# Side-chain changes in a minibinder for a Clp ATPase C-terminal domain-containing protein

The target, a bacterial Clp ATPase C-terminal domain-containing protein: MLSKDDLEKIVEIQLEHLSKRLREKHINVEFTDNAKKQLMDEGYDPAFGARPLKRTIQQRLENRLAAELLEGKFAPGDSIKIDADGHSFKFEKIN

The starting minibinder, 70 residues long: PPRFLPFMVEFVNFILNNDVDEASFQAMEAKIRKAILDAGVLESEQDYRDAEKVFGYARELFDSLQELRQ

Modelled complex:
Amino acid sequence: MLSKDDLEKIVEIQLEHLSKRLREKHINVEFTDNAKKQLMDEGYDPAFGARPLKRTIQQRLENRLAAELLEGKFAPGDSIKIDADGHSFKFEKIN
Amino acid sequence: PPRFLPFMVEFVNFILNNDVDEASFQAMEAKIRKAILDAGVLESEQDYRDAEKVFGYARELFDSLQELRQ
Repeated sequence: MLSKDDLEKIVEIQLEHLSKRLREKHINVEFTDNAKKQLMDEGYDPAFGARPLKRTIQQRLENRLAAELLEGKFAPGDSIKIDADGHSFKFEKIN
Repeated sequence: PPRFLPFMVEFVNFILNNDVDEASFQAMEAKIRKAILDAGVLESEQDYRDAEKVFGYARELFDSLQELRQ
């Protein structure tokens, strides 16, 4: 069974991978503790451990960001704070 | 949400996850446009206008990234 600390480390590694890819596209993101906690909750399955996490990140973060870029809410050069409220993720421009 | 939107999300993810130049942008745009038409998801004149608007945003995203690479 994964500990909470182990799961948190896995989440942080995956978010750093995402952050690095986005930074290469001139999009800076930061994640609140609430957002990390919600990813831990959604990306963990008792039967499969943390295996669903990459898909959760793609579905809840990457696809959401792509849609927001298509709507013109964000653009390259922006900094974005990603927060969560236990139900949904919230994306806010911070520059 | 528009039924073509998942195709456009795929297009933007391609742009964000790869080193895209003008040739690969145009090739992928053509593939996405064909996939949208083949799927038959543009059912109204508004759908066609909305799709073109969203393709415009994808072009703006790509152009911005090219300008920042200087």

The site is mostly helical. The target offers nonpolar surface at A66, A67, L69, L70 and the loop residue P76, along with polar groups at R21, K25, H26 and N63. The binder meets it mainly with helices 1 and 3.

Nothing here comes from an assay: all structures and effects on binding are a model's predictions. Each variant makes one change to the current lead, initially the starting binder, and is compared with it.

## L65I

Q: What happens when leucine in helix 3 becomes its isomer, isoleucine?

A: L65I is a predicted gain and becomes the current lead. Either side chain rests against target K25 and P76, while elsewhere binder M8 loosens from target L70 and binder Y57 loses target E71. Isoleucine's earlier branch may fit better, but the contacts do not explain the gain.

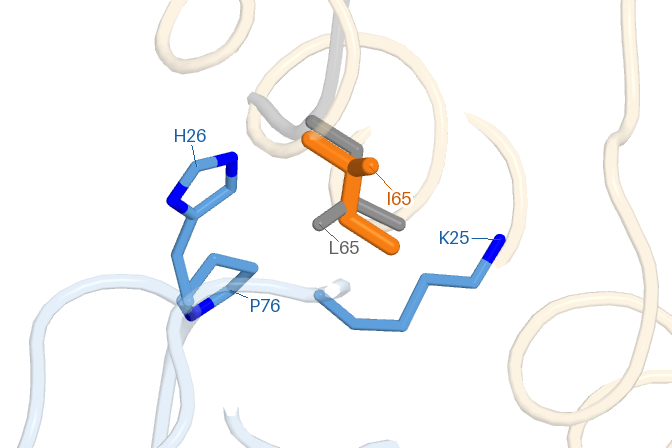
L65I near target K25, H26 and P76, with the old side chain gray, the new one orange and target residues blue. Only one of the repeated predictions is pictured each time, with dashes for its possible hydrogen bonds; some don't hold up in repeat predictions, and the text doesn't count them.

## L16E

Q: How does glutamate fare in place of this helix 1 leucine?

A: L16E is predicted to bind far worse. Leucine lies against target K25 and L69, whereas the glutamate variant cannot be placed reliably. The likely cost is burying a charge where leucine covers nonpolar surface, even with a lysine nearby.

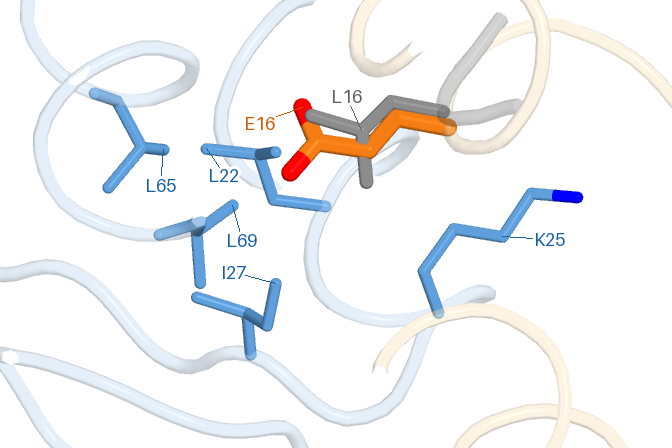
L16E, laid onto the earlier design's pose, with target L22, K25, I27, L65 and L69.

## R69D

Q: What does reversing the charge at the end of helix 3 do?

A: A large predicted gain makes this variant the current lead. Arginine only grazes target H26, but aspartate forms a hydrogen bond with it. The shorter side chain probably puts an acceptor at a suitable distance from the histidine ring.

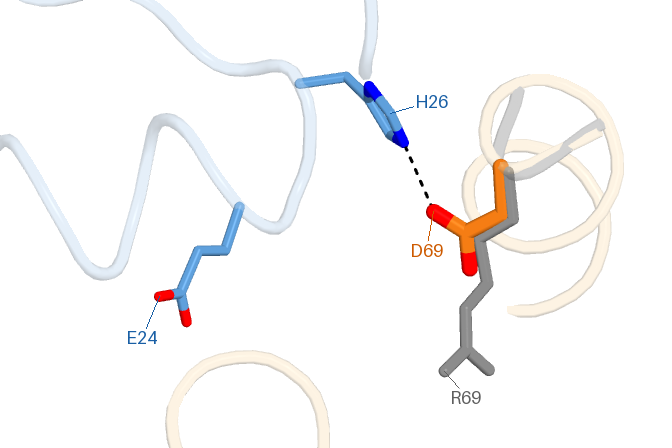
R69D with target E24 and H26.

## L68D

Q: How does aspartate do at the neighboring position in helix 3?

A: L68D is computed to be strongly unfavorable. Leucine spans target H26 and P76, while aspartate keeps only H26. A short, charged group is presumably a poor partner for proline's nonpolar ring.

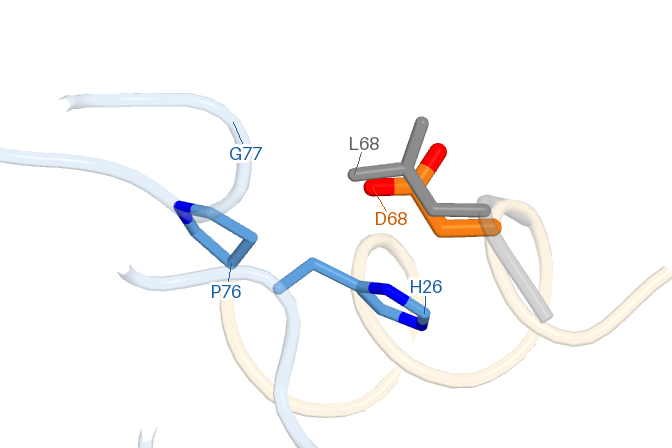
L68D with target H26, P76 and G77.

## D19N

Q: What follows from removing a negative charge in the loop after helix 1?

A: Predicted binding stays about the same. Both aspartate and asparagine merely brush target K25, which suggests that this charge contributes little.

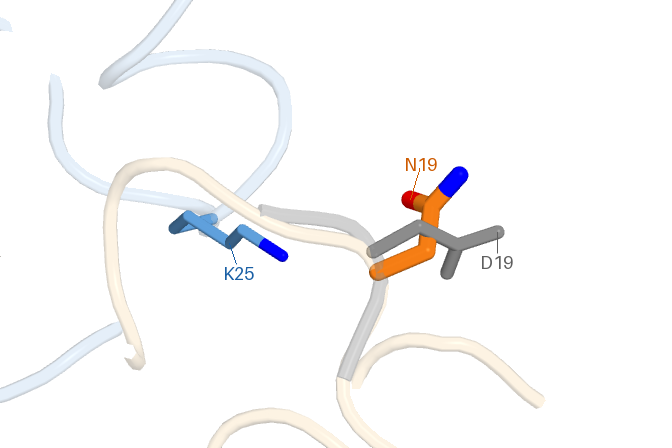
D19N with target K25.

## L16Y

Q: How does an aromatic ring compare with leucine in helix 1?

A: The L16Y variant is expected to be a much weaker binder. Tyrosine keeps target K25 and L69 and also reaches L22 and I27, so wider contact does not ensure a better design. Its bulk or its polar hydroxyl may be hard to accommodate in this largely nonpolar spot.

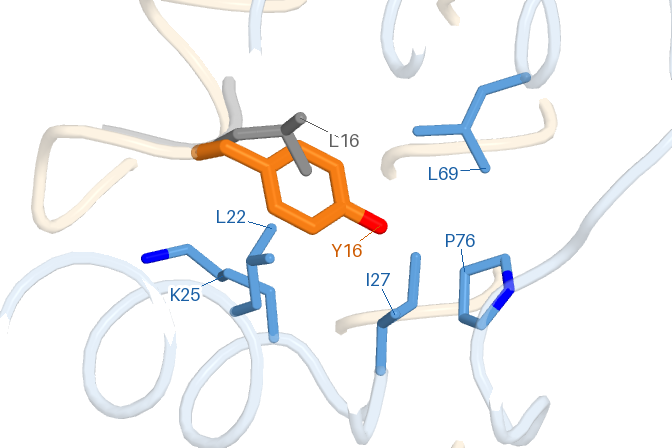
L16Y with target L22, K25, I27, L69 and P76.

## N18Y

Q: What if the asparagine just after helix 1 becomes tyrosine?

A: N18Y is computed to be neutral. The hydrogen bond to target K25 is a backbone interaction, and it survives the change of side chain.

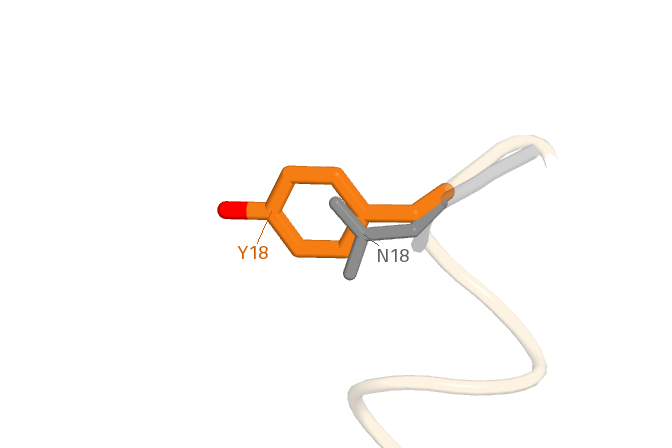
N18Y, with no target residue close enough to be drawn.

## V12W

Q: What is the effect of enlarging this helix 1 valine to tryptophan?

A: The result is a large predicted loss. Valine nestles against target A66 and L70, while tryptophan leaves the binder with no dependable placement. The big indole ring probably cannot fit where the helices meet.

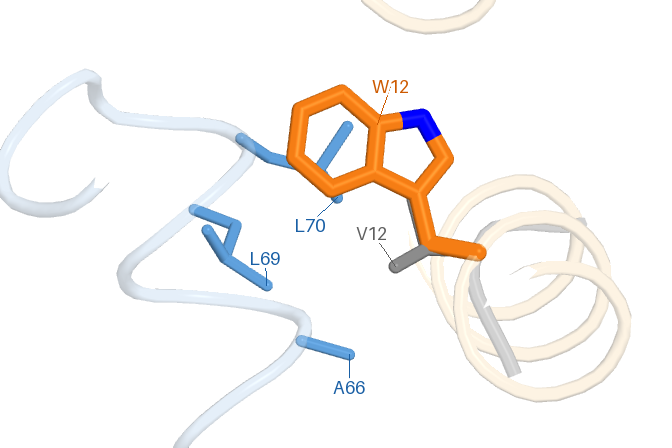
V12W with target A66, L69 and L70.

## V9H

Q: How does histidine fare one turn earlier in helix 1?

A: V9H is predicted to bind worse. Valine touches target N63 and A67, whereas histidine shifts to A66 and A67. A polar ring may suit this alanine surface less well than a branched aliphatic side chain does.

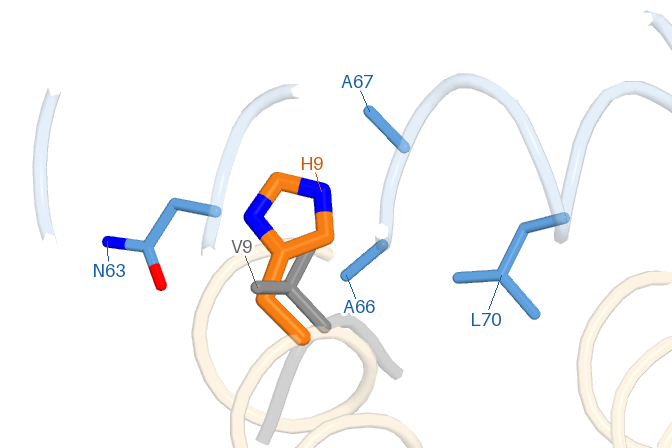
V9H with target N63, A66, A67 and L70.

## N18T

Q: What does a small, branched threonine do in the loop after helix 1?

A: N18T brings no clear predicted gain or loss. As with tyrosine, the backbone hydrogen bond to target K25 persists, so the side chain seems to matter little.

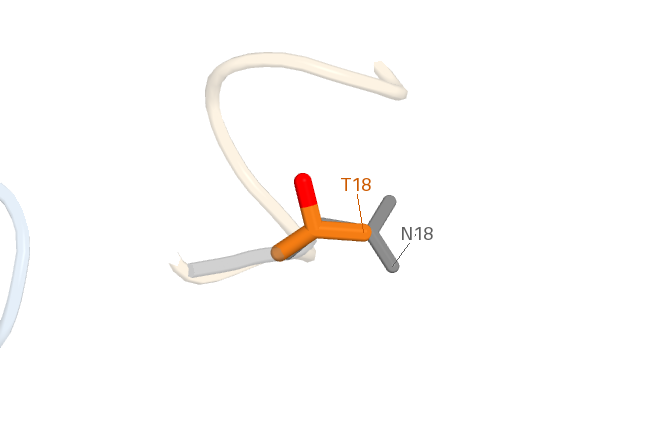
N18T, with no target residue near enough to show.

## D69H

Q: How does histidine compare with aspartate at the end of helix 3?

A: D69H is computed to be unfavorable. Histidine still hydrogen-bonds to target H26 and also leans against it, so the contacts alone do not account for the loss. Its larger ring may impose a poorer geometry.

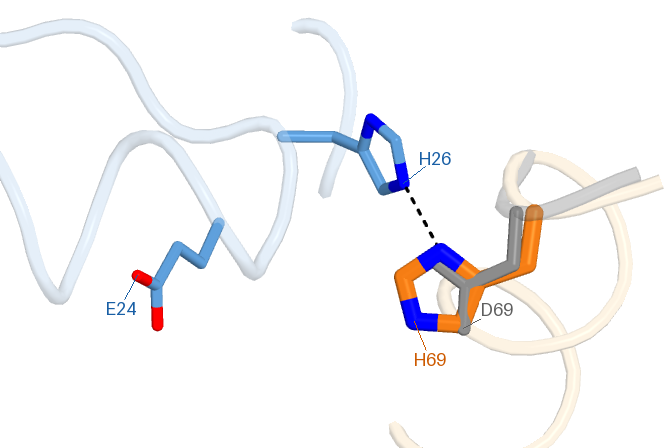
D69H with target E24 and H26.

## A23K

Q: What happens when an alanine in helix 2 becomes a positively charged lysine?

A: The variant is predicted to bind about as well as the current lead. Neither residue makes lasting contact with the target, consistent with a position outside the interface.

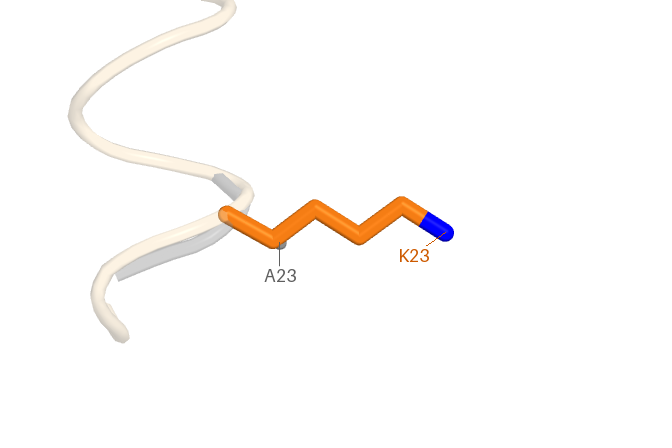
A23K, with no target residue within drawing range.

## D19E

Q: What comes of lengthening the acidic side chain in the loop after helix 1?

A: D19E leaves predicted binding essentially unchanged. Despite its longer reach, glutamate only skims target K25, just as aspartate does.

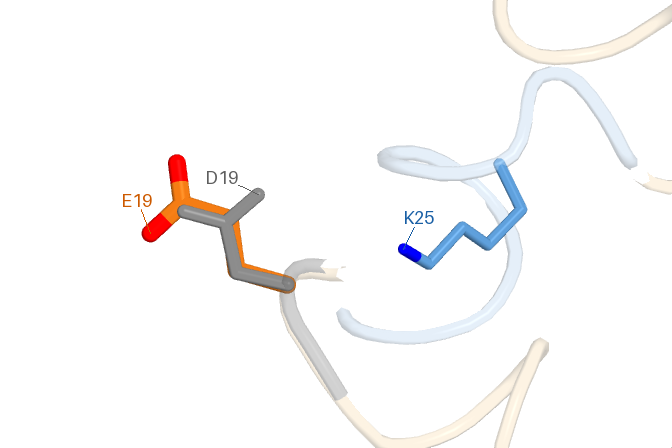
D19E with target K25.

## Y57M

Q: How does methionine do in place of the helix 3 tyrosine?

A: This variant is expected to be a stronger binder and becomes the current lead. Both residues press against target L70, so no new contact explains the gain. A flexible, nonpolar chain may mold to that leucine better than a rigid ring.

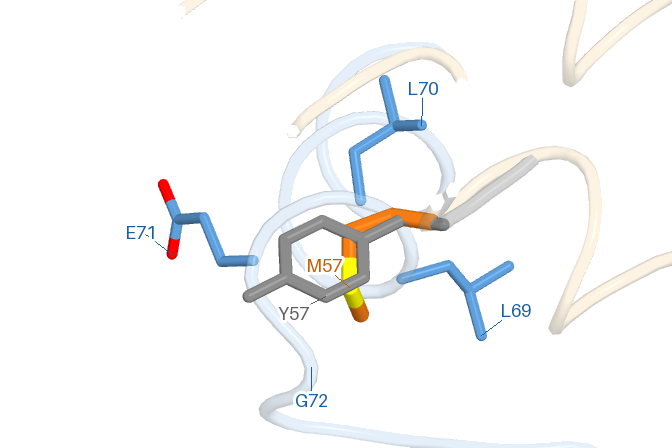
Y57M with target L69, L70, E71 and G72.

## V9I

Q: What does an extra carbon on this helix 1 valine do?

A: V9I is computed to be about neutral. In the current lead, valine meets target N63, A66 and A67, and isoleucine does the same. Set beside V9H, this suggests room for modest growth if the side chain stays aliphatic.

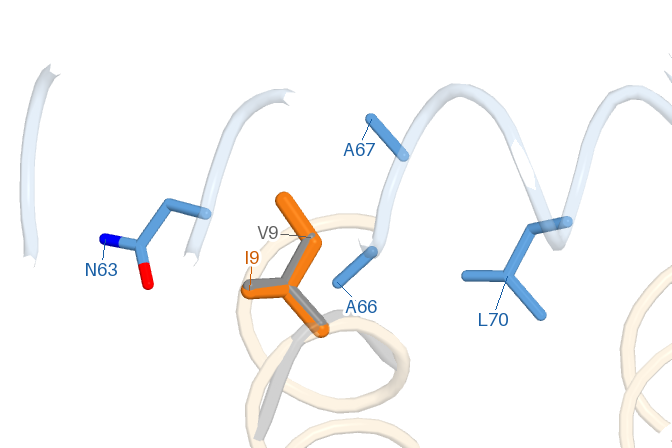
V9I with target N63, A66, A67 and L70.

## N17M

Q: What if the asparagine ending helix 1 becomes nonpolar methionine?

A: Predicted binding holds roughly level. Asparagine hydrogen-bonds to target R21, while methionine lies along target L18, R21 and E62 and has a backbone hydrogen bond with R21. The two arrangements appear to be worth about the same.

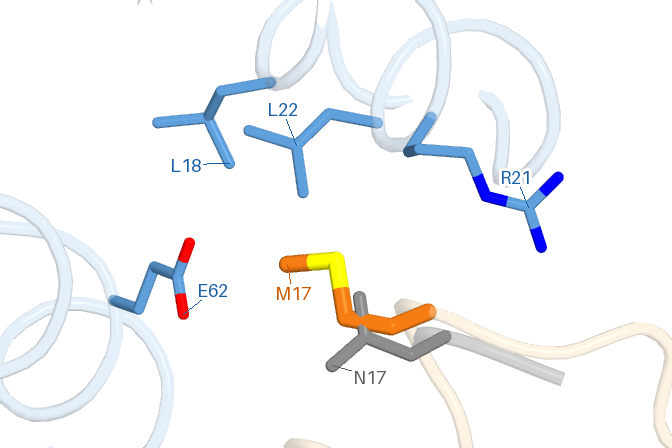
N17M with target L18, R21, L22 and E62.

## M28E

Q: How does an acidic residue fare in place of the helix 2 methionine?

A: M28E makes little difference to predicted binding. Neither side chain engages the target steadily. This says little about its effect on the binder's own stability.

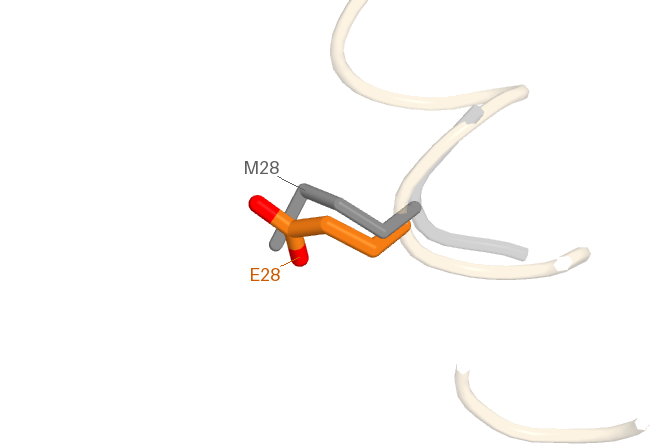
M28E, with no target residue close enough to appear.

## D69N

Q: What happens when the aspartate ending helix 3 becomes an uncharged amide?

A: The variant is expected to bind about equally well. Asparagine retains the hydrogen bond to target H26. The benefit of R69D therefore seems to come from a short hydrogen-bonding side chain replacing arginine, with no need for negative charge.

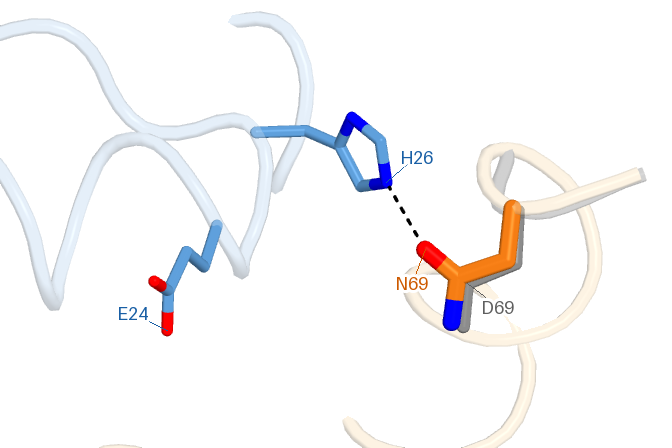
D69N with target E24 and H26.

## M8L

Q: How does leucine compare with methionine in helix 1?

A: M8L is computed to be neither favorable nor unfavorable. Each makes only glancing contact with target L70, as expected at the edge of an interface.

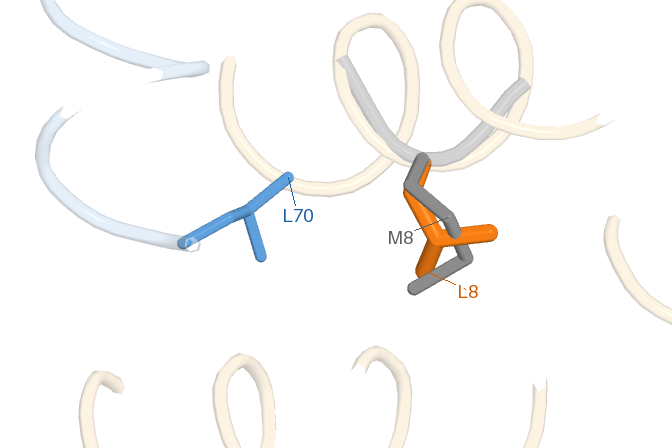
M8L with target L70.

## L65I + R69D + Y57M

The best design carries L65I + R69D + Y57M. It is predicted to bind far better than the start, and its interface is modelled with confidence.

Its sequence: PPRFLPFMVEFVNFILNNDVDEASFQAMEAKIRKAILDAGVLESEQDYRDAEKVFGMARELFDSIQELDQ

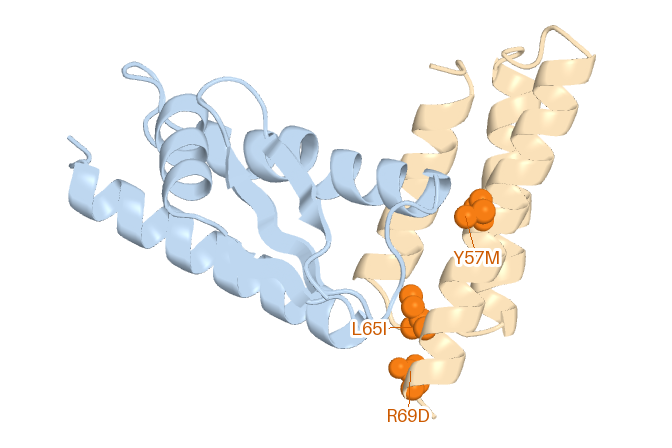
The whole final complex, with the target pale blue, the binder pale orange and the side chains changed by L65I + R69D + Y57M as orange spheres.

## What this target wants from a binder

On binder helix 1, the predictions favor aliphatic side chains of modest size: valine or isoleucine at 9 against target N63, A66 and A67, valine at 12 against target A66 and L70, and leucine at 16 against target K25 and L69. Binder N13, N17 and N18 add hydrogen bonds to target N63, R21 and K25, respectively. N13 is untested, while 17 accepts methionine and 18 accepts tyrosine or threonine.

On binder helix 3, they favor methionine at 57 against target L70, with isoleucine at 65 and leucine at 68 against target P76. Binder V54, L61 and S64 line the same face but are not varied. Position 69 does best with a short hydrogen-bonding partner for target H26, either aspartate or asparagine.

The predictions argue against histidine at binder position 9, tryptophan at 12, glutamate or tyrosine at 16, aspartate at 68, and arginine or histidine at 69. Binder positions 8, 19, 23 and 28 have little or no contact with the target, and the changes tried there leave predicted binding about the same.